Nanobody mutations against a bacterial HNH endonuclease family protein

The only cysteine in the target sequence sits on a helix within the binding site, among tyrosines, leucines and charged side chains. The target is a bacterial HNH endonuclease family protein, and the binder is a nanobody. All complexes described here are computer models, and the outcomes drawn from them are predictions, not measurements.

Target sequence: MILLHSYLYAGGDQNELFDNDIEIEHIFPKKWQDTNYDGWLYADAESYLERLGNKIPFEKKLNIQAGNGYFGVKKVKYSDSSVYEVKCLGNYYKNDWIKDDIEKREESMIDRLISFFKENL

Starting nanobody: QVQLQESGGGLVQAGGSLRLSCAASGRTSSIATMGWFRQAPGKEREFVAAINRSDGSAYDADSVKGRFAISRDNAKNTVYLQMNSLKPEDTAVYYCAADTTIYLSISPEFYAYWGQGTQVTVSS

Modelled complex:
């Protein structure tokens, strides 16, 4: 579902998803306890880490360069991505990626996927 | 495949108000973000405001915060820029922009569709 979403987000013409070593990036990072994410409850951080709204396909090479930091630091490498959705995310006006952002993205992802499946019975 | 048409520009005295409209036509169902940029003579195109069409969330540039308000009417495929307390520094060509992204950007490079612009002139 994650790979399909990024493909559809690009208008269904994103060869980079197939030509590069692609892995699943956690936008709110797996090692979130090593970052300064004040105000998060532990249970919420664990719950939101694995939500669809927090996961995106990203080139392995760039992901290594981006590191394990929080969103404001990683954005620099997202902007270098050839995956269209990742590039757009790298230019998001916010420097924080918090619970509300995950929820809004997940809602948008579900809507796009449902529309695709309804059109392609 | 998307066309944007601005209207509502003109000449206004400082302290006055003006409302810009941008109507979208064509394949508008894919448009998730619409916004406004402006360009004064000899300057770079500057972000003014943008709005997410689905949830109405908006972001305004600091230079216009509290004076300008972006809004939408999805039934008409139109966004509006209400400009109040206008200053001579607001004089520019105002461009409507649109894109498929849900990640609002302040950079003009991330908007695929553009209108031809409407002149706003604020006299002192």
């Amino acid at each position: 579902m994650i790979l399909l979403h990024s493909y559809l987000y690009a208008g269904g013409d994103q060869n980079e998803l197939f030509d590069n070593d692609i892995e699943i990036e956690h936008i709110f990072p797996k090692k979130w306890q090593d970052t300064n994410y004040d105000g998060w409850l532990y249970a919420d951080a664990e719950s939101y880490l694995e939500r669809l709204g927090n996961k995106i396909p990203f080139e392995k090479k760039l992901n290594i360069q981006a590191g394990n930091g929080y969103f404001g630091v990683k954005k620099v490498k997202y902007s270098d991505s050839s995956v269209y959705e990742v590039k757009c995310l790298g230019n998001y006006y916010k420097n924080d990626w918090i619970k509300d952002d995950i929820e809004k993205r997940e809602e948008s992802m579900i809507d796009r996927l449902i529309s695709f499946f309804k059109e392609n019975l | 495949q998307v066309q944007l048409q601005e209207s509502g520009g003109g000449l206004v005295q400082a302290g006055g108000s003006l409302r810009l409209s941008c109507a979208a036509s064509g394949r508008t169902s894919s448009i998730a973000t619409m916004g406004w940029f402006r360009q004064a003579p000899g300057k770079e195109r500057e972000f003014v405001a943008a709005i997410n069409r689905s949830d109405g969330s908006a972001y305004d540039a600091d230079s216009v915060k509290g004076r300008f308000a972006i809004s939408r009417d999805n039934a008409k495929n139109t966004v509006y820029l209400q400009m109040n307390s206008l200053k001579p520094e607001d004089t520019a060509v105002y461009y409507c922009a649109a894109d498929t992204t849900i990640y609002l950007s302040i950079s003009p490079e991330f908007y695929a569709y553009w209108g031809q612009g409407t002149q706003v002139t604020v006299s002192s």

Residues are numbered sequentially along each chain, without an antibody numbering scheme. Every mutation is in the binder and is made on the parent, the best design at that point.

Design 1 combines Tyr103Asn and Leu104Phe in CDR3 and ranks far lower than the starting nanobody. In the parent, Tyr103 lies in a pocket formed by target Tyr9, Glu85, Cys88, Leu89, Tyr92, Trp97 and Arg105, and hydrogen bonds to Glu85 and Arg105. Binder Leu104 rests against target Tyr93, and their backbones share a hydrogen bond. The mutant cannot be placed reliably on the target. Asparagine is probably too small for the pocket, though either mutation could contribute.

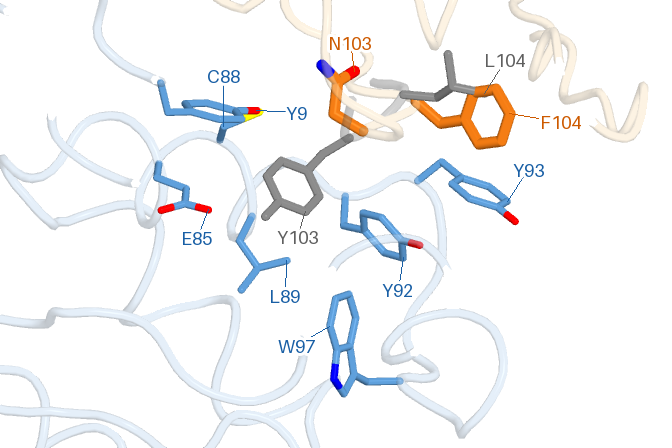
Tyr103Asn and Leu104Phe, with old side chains in gray, new ones in orange, and target residues including Tyr9, Glu85 and Tyr93 in blue. In every panel, a dashed line is a polar contact in that particular model; the text follows the consensus of the predictions, so the two can differ.

Design 2, Tyr103Arg alone, is predicted to be strongly deleterious. No dependable binding geometry emerges, so changing this one residue is enough to unsettle the model. Arginine could in principle pair with target Glu85, but it lacks the ring and would bring positive charge near target Arg105.

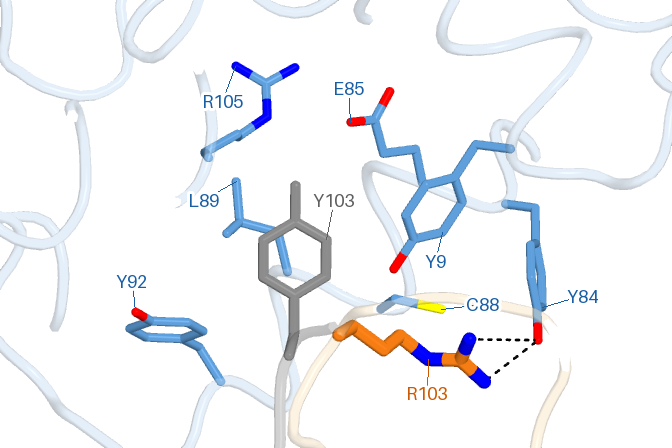
Tyr103Arg among target Tyr9, Glu85, Cys88 and Arg105.

Design 3 makes Tyr59Thr in CDR2 and underperforms in silico. The parent's tyrosine leans on target Tyr93, whereas the shorter threonine keeps no consistent contact. Binder Ser29 and Thr100 gain packing against target Ser115 and Tyr9, respectively, but the hydrogen bonds from binder Tyr103 to target Arg105 and from the Leu104 backbone to target Tyr93 disappear. The ring at 59 may therefore help keep CDR3 seated.

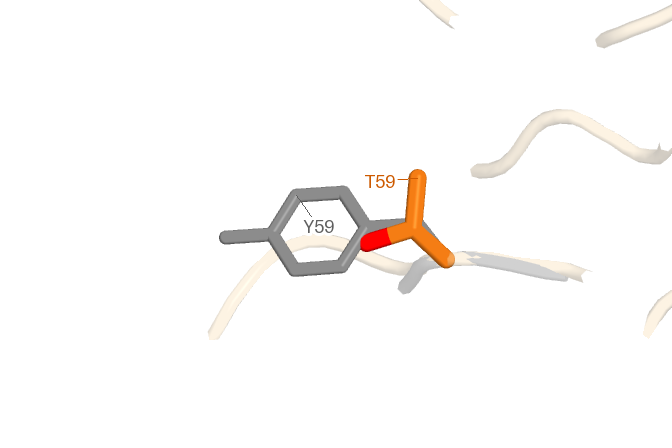
Tyr59Thr, with the old binder overlaid on the new pose and no target residue near enough to draw.

With Tyr103Met, design 4 ranks far below the parent. Its position on the target is uncertain. Methionine is hydrophobic and flexible, but it offers neither a flat ring nor a hydroxyl, which suggests that hydrophobicity alone does not satisfy the pocket.

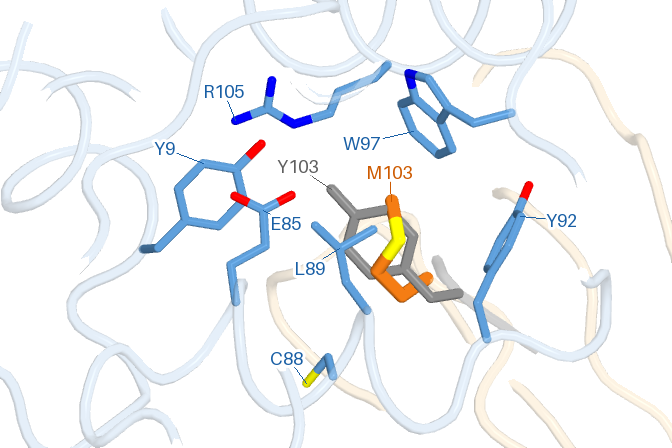
Tyr103Met beside target Cys88, Leu89, Tyr92 and Trp97.

Design 5 carries Tyr103Asp and underperforms by a wide margin in silico. Modeling gives no trustworthy complex. A plausible reason is that aspartate gives up the ring's packing while placing a negative charge near target Glu85 and nonpolar Leu89, a cost that target Arg105 apparently cannot offset.

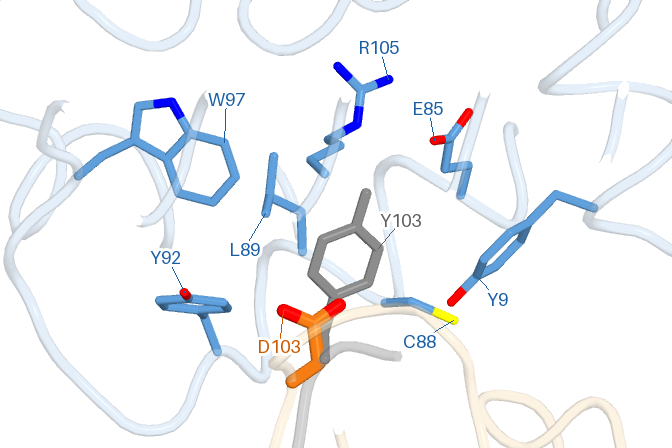
Tyr103Asp with target Glu85, Leu89, Trp97 and Arg105.

In design 6, Asp99Leu joins Tyr103Asp, and the pair is predicted to be highly deleterious. Leucine cannot make the side-chain hydrogen bond that CDR3 residue Asp99 offers target Tyr84, and the binder has no reliable placement. Because Tyr103Asp alone is already so costly, this says little about position 99.

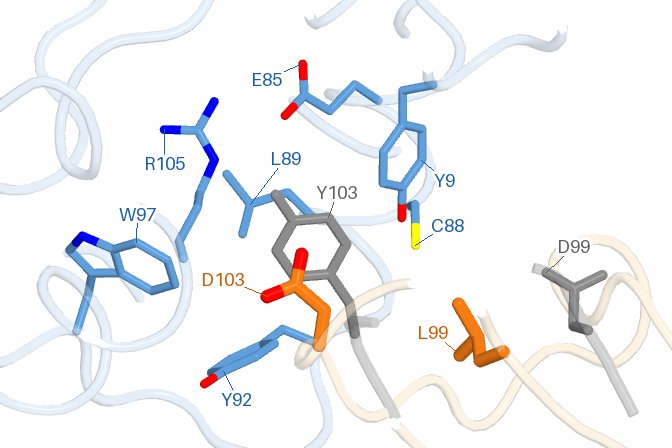
Tyr103Asp and Asp99Leu, shown with target Tyr9, Glu85, Cys88 and Arg105.

Design 7 pairs Tyr103Asp with Ser105Ala and also ranks much lower. In the parent's CDR3, Ser105 hydrogen bonds to the backbone of target Asn91, and alanine has no hydroxyl to do so. The complex is again too uncertain to read, and the aspartate masks any separate effect of alanine.

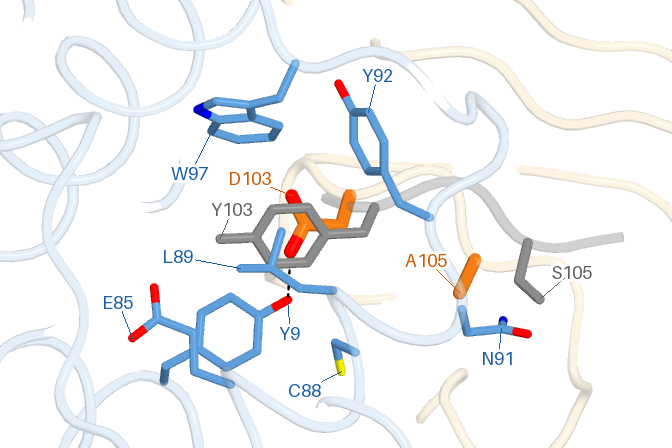
Tyr103Asp and Ser105Ala near target Glu85, Cys88, Asn91 and Tyr92.

Design 8, Thr101Asn with Ser105Thr, greatly underperforms the parent in silico. CDR3 residue Thr101 hydrogen bonds to target Tyr9 and touches Cys88, while asparagine keeps only the Cys88 contact. Threonine at 105 sits against target Asn91 without serine's hydrogen bond. Both replacements are polar, so the trouble seems to be fit, although their shares of the loss cannot be separated.

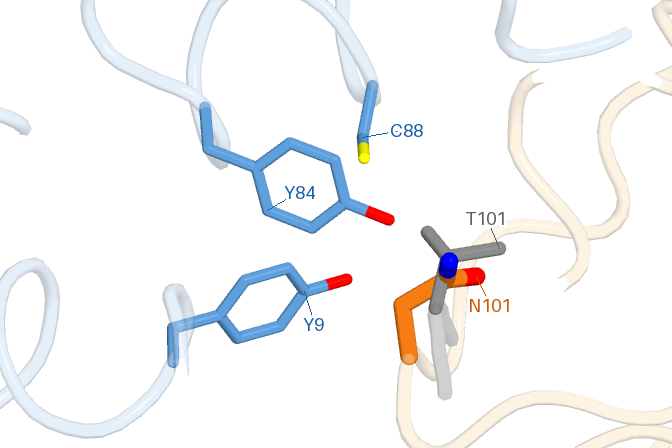
Thr101Asn with target Tyr9, Tyr84 and Cys88.

Design 9 brings together Tyr59Phe, Thr101Val and Tyr103Val and ranks far lower. Each mutation removes a hydroxyl, and no convincing pose results. Losing the ring at binder position 103 could be explanation enough, given the single mutations there, so the other two remain unjudged.

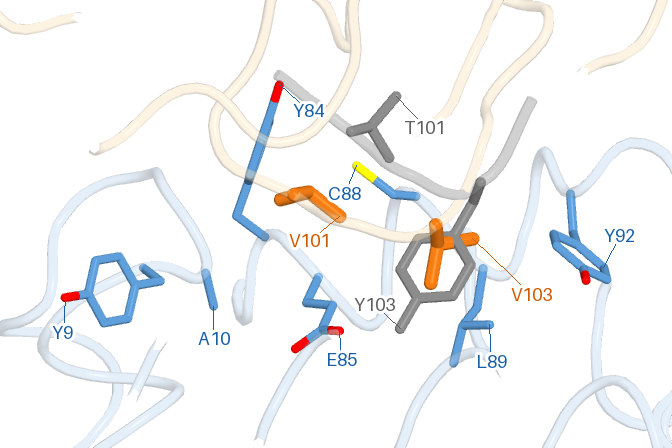
Tyr103Val and Thr101Val among target Tyr9, Tyr84, Glu85 and Cys88.

Design 10 makes Thr101Gly and outperforms the starting nanobody in silico, becoming the parent. Glycine gives up the hydrogen bond to target Tyr9 and the packing against Cys88, and only grazes target Tyr9 and Arg112. These contacts do not explain the gain. Glycine's small size or backbone freedom may let CDR3 settle more comfortably.

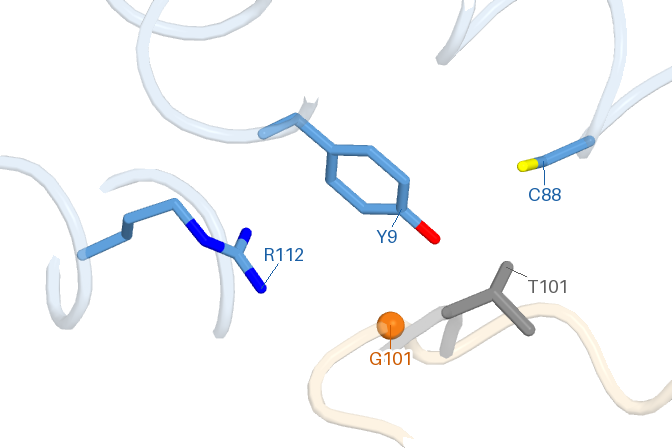
Thr101Gly beside target Tyr9, Cys88 and Arg112.

Design 11 changes CDR2 with Asp55Thr and Ser57Gln, a pair that is predicted to be beneficial and is carried forward. In the parent, Asp55 forms a salt bridge with target Lys104, which binder Ser57 hardly reaches. Threonine trades that bridge for packing against target Lys104 and Glu107. The longer glutamine lies along Lys104 and hydrogen bonds to target Tyr92 and Tyr93.

The surrounding interface shifts too. Binder Asn52 and Ser54 gain hydrogen bonds to target Ser108 and Asp111, respectively, and binder Ile102 moves its packing from target Arg105 to Tyr9. Binder Tyr103 loses touch with target Trp97, as does binder Phe110 with target Lys87. The broader CDR2 network probably outweighs these losses, but neither mutation can take the credit alone.

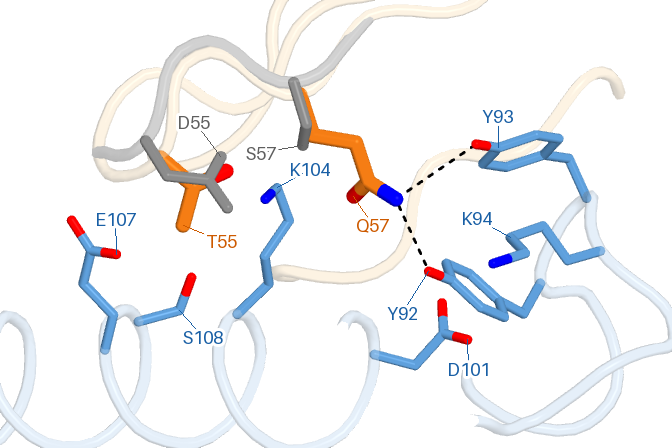
Ser57Gln and Asp55Thr with target Tyr92, Tyr93, Lys104 and Glu107, the old binder overlaid on the new pose.

Design 12 combines Ala32Pro, Ser105Pro and Phe110Val and ranks far below the new parent. Before mutation, Ala32 in CDR1 brushes target Arg112, Ser105 hydrogen bonds to target Asn91, and Phe110 in CDR3 covers target Cys88 and Asn91. Afterward, the model settles on no clear arrangement. The prolines may distort their loops and valine offers less surface than phenylalanine, but these effects are not isolated.

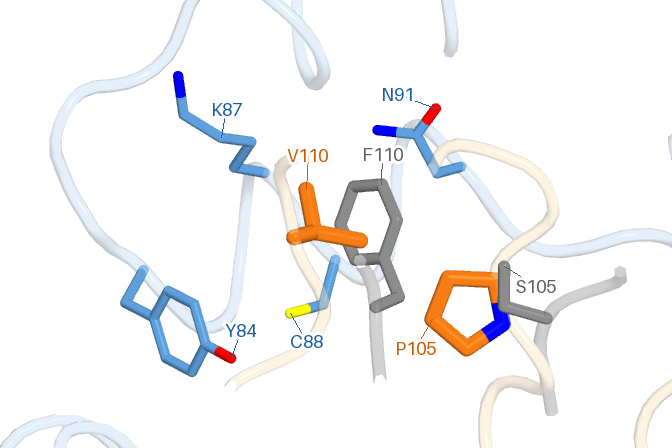
Phe110Val and Ser105Pro with target Tyr84, Lys87, Cys88 and Asn91.

Tyr103Leu, in design 13, is predicted to be strongly deleterious. Leucine occupies the pocket, contacting target Cys88, Leu89, Tyr92 and Trp97, and its backbone hydrogen bonds to target Tyr9. Binder Thr100 also gains a bond to the Tyr9 backbone, and binder Ile102 picks up target His5 and Arg105. However, tyrosine's packing and hydrogen bonds with target Glu85 and Arg105 are gone. The added contacts apparently cannot replace a ring that reaches the pocket's polar residues.

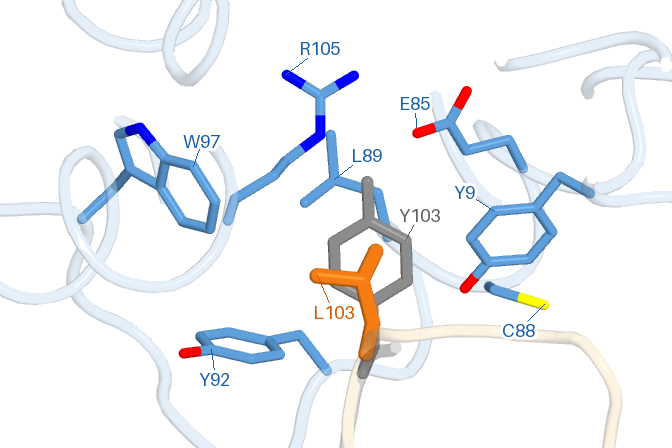
Tyr103Leu among target Tyr9, Cys88, Leu89, Tyr92 and Trp97.

Design 14 carries Ser29Arg, the reversion Gly101Thr and Tyr103Phe, and it underperforms in silico. In CDR1, arginine replaces serine's hydrogen bond to target Glu119 with a salt bridge and packing. Threonine recovers its contacts with target Tyr9 and Cys88, while binder Asp99, Thr100 and Ile102 gain contacts with target Tyr84, Tyr9 and Arg105, respectively. Phenylalanine keeps most of the pocket packing but cannot hydrogen bond to target Glu85 or Arg105. The drop is milder than with other replacements of Tyr103, which suggests that the ring matters. It cannot be pinned on the missing hydroxyl, since this design also undoes a favorable glycine and changes position 29.

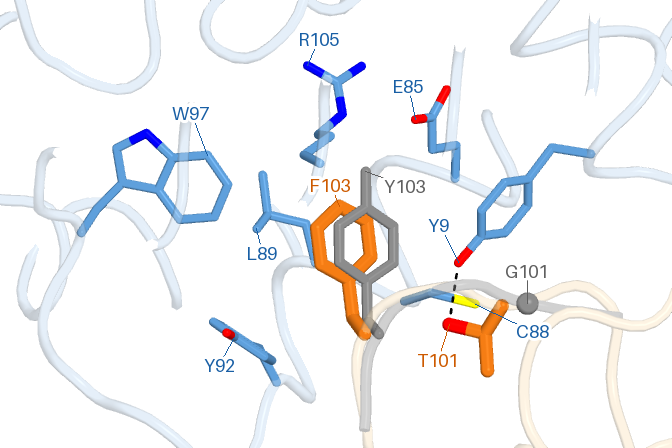
Tyr103Phe and Gly101Thr with target Tyr9, Glu85, Cys88 and Arg105.

Design 15, Tyr59Leu with Leu104Tyr, ranks much lower than the parent. Both original side chains press against target Tyr93, and exchanging them leaves no credible docked model. The pair has the same overall chemistry as before, so the placement of each shape around Tyr93 probably matters.

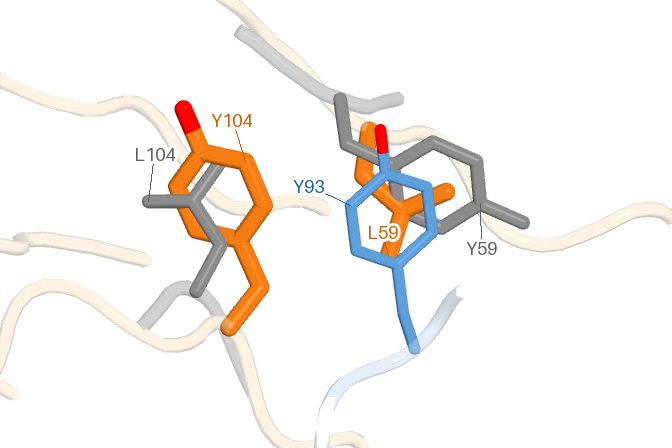
Leu104Tyr and Tyr59Leu around target Tyr93.

In design 16, Ser105Asn is predicted to be deleterious. The parent's serine hydrogen bonds to target Asn91, and the new asparagine both bonds to that residue's backbone and packs against it. The contacts give no clear reason for the decline, though a larger side chain may be harder to accommodate here.

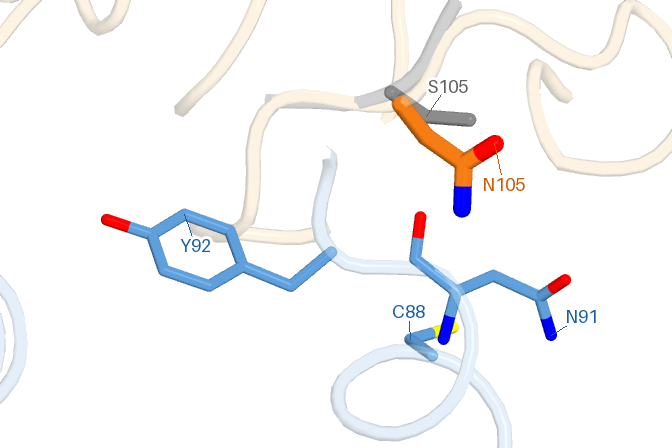
Ser105Asn beside target Cys88, Asn91 and Tyr92.

Design 17 combines Ser30Arg, Asp99Ser and Leu104Ile and outperforms the parent in silico, so all three are kept. In CDR1, Ser30 only skims target Arg112. Arginine instead hydrogen bonds to the backbones of target Leu8 and Tyr9, and its own backbone bonds to Arg112, although this brings two positive charges close together. Position 99 has no persistent target contact before or after. Isoleucine at 104 preserves the packing and backbone hydrogen bond with target Tyr93. The arginine makes the most visible difference, but its contribution is not tested separately.

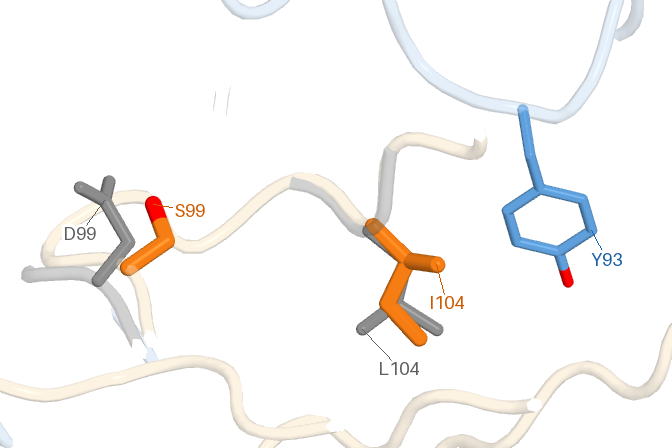
Leu104Ile and Asp99Ser, shown with target Tyr93.

Design 17 is the best overall. It carries Ser30Arg, Asp55Thr, Ser57Gln, Asp99Ser, Thr101Gly and Leu104Ile, ranks far higher than the starting nanobody, and has a confidently predicted interface.

Final nanobody: QVQLQESGGGLVQAGGSLRLSCAASGRTSRIATMGWFRQAPGKEREFVAAINRSTGQAYDADSVKGRFAISRDNAKNTVYLQMNSLKPEDTAVYYCAASTGIYISISPEFYAYWGQGTQVTVSS

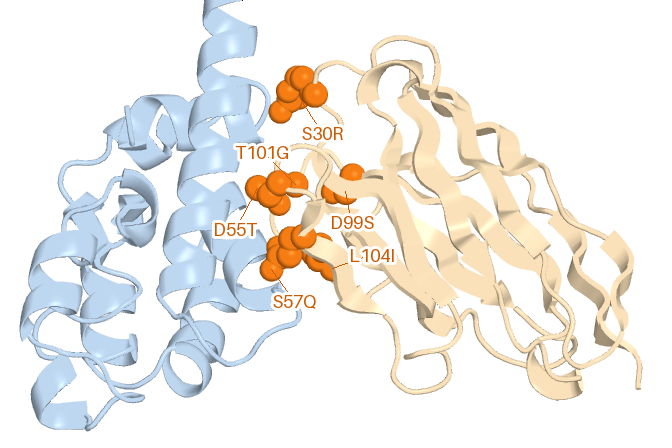
The whole final complex, with the target in pale blue, the binder in pale orange and side chains that differ from the start as orange spheres.

Above all, the predictions favor tyrosine at binder position 103, with its ring among target Tyr9, Cys88, Leu89 and Tyr92 and hydrogen bonds to target Glu85 and Arg105. Around it in CDR3, they favor glycine at 101, leucine or isoleucine at 104 against target Tyr93, and a small serine at 105 bonding to target Asn91. Binder Phe110 covers target Cys88 and Asn91, though it is never tested alone.

In CDR2, the models prefer to keep Tyr59 against target Tyr93, with Thr55 and Gln57 together engaging target Lys104, Glu107, Tyr92 and Tyr93. In CDR1, Arg30 reaches the target backbone at Leu8 and Tyr9, and is supported only in combination with binder Ser99 and Ile104. The predictions argue against aliphatic, charged or small residues at 103, threonine at 59 and larger side chains at 105. With less certainty about the individual causes, they also disfavor prolines at 32 and 105 and the exchange of residues between 59 and 104. Extra contacts elsewhere never make up for losing the pocket tyrosine in these models.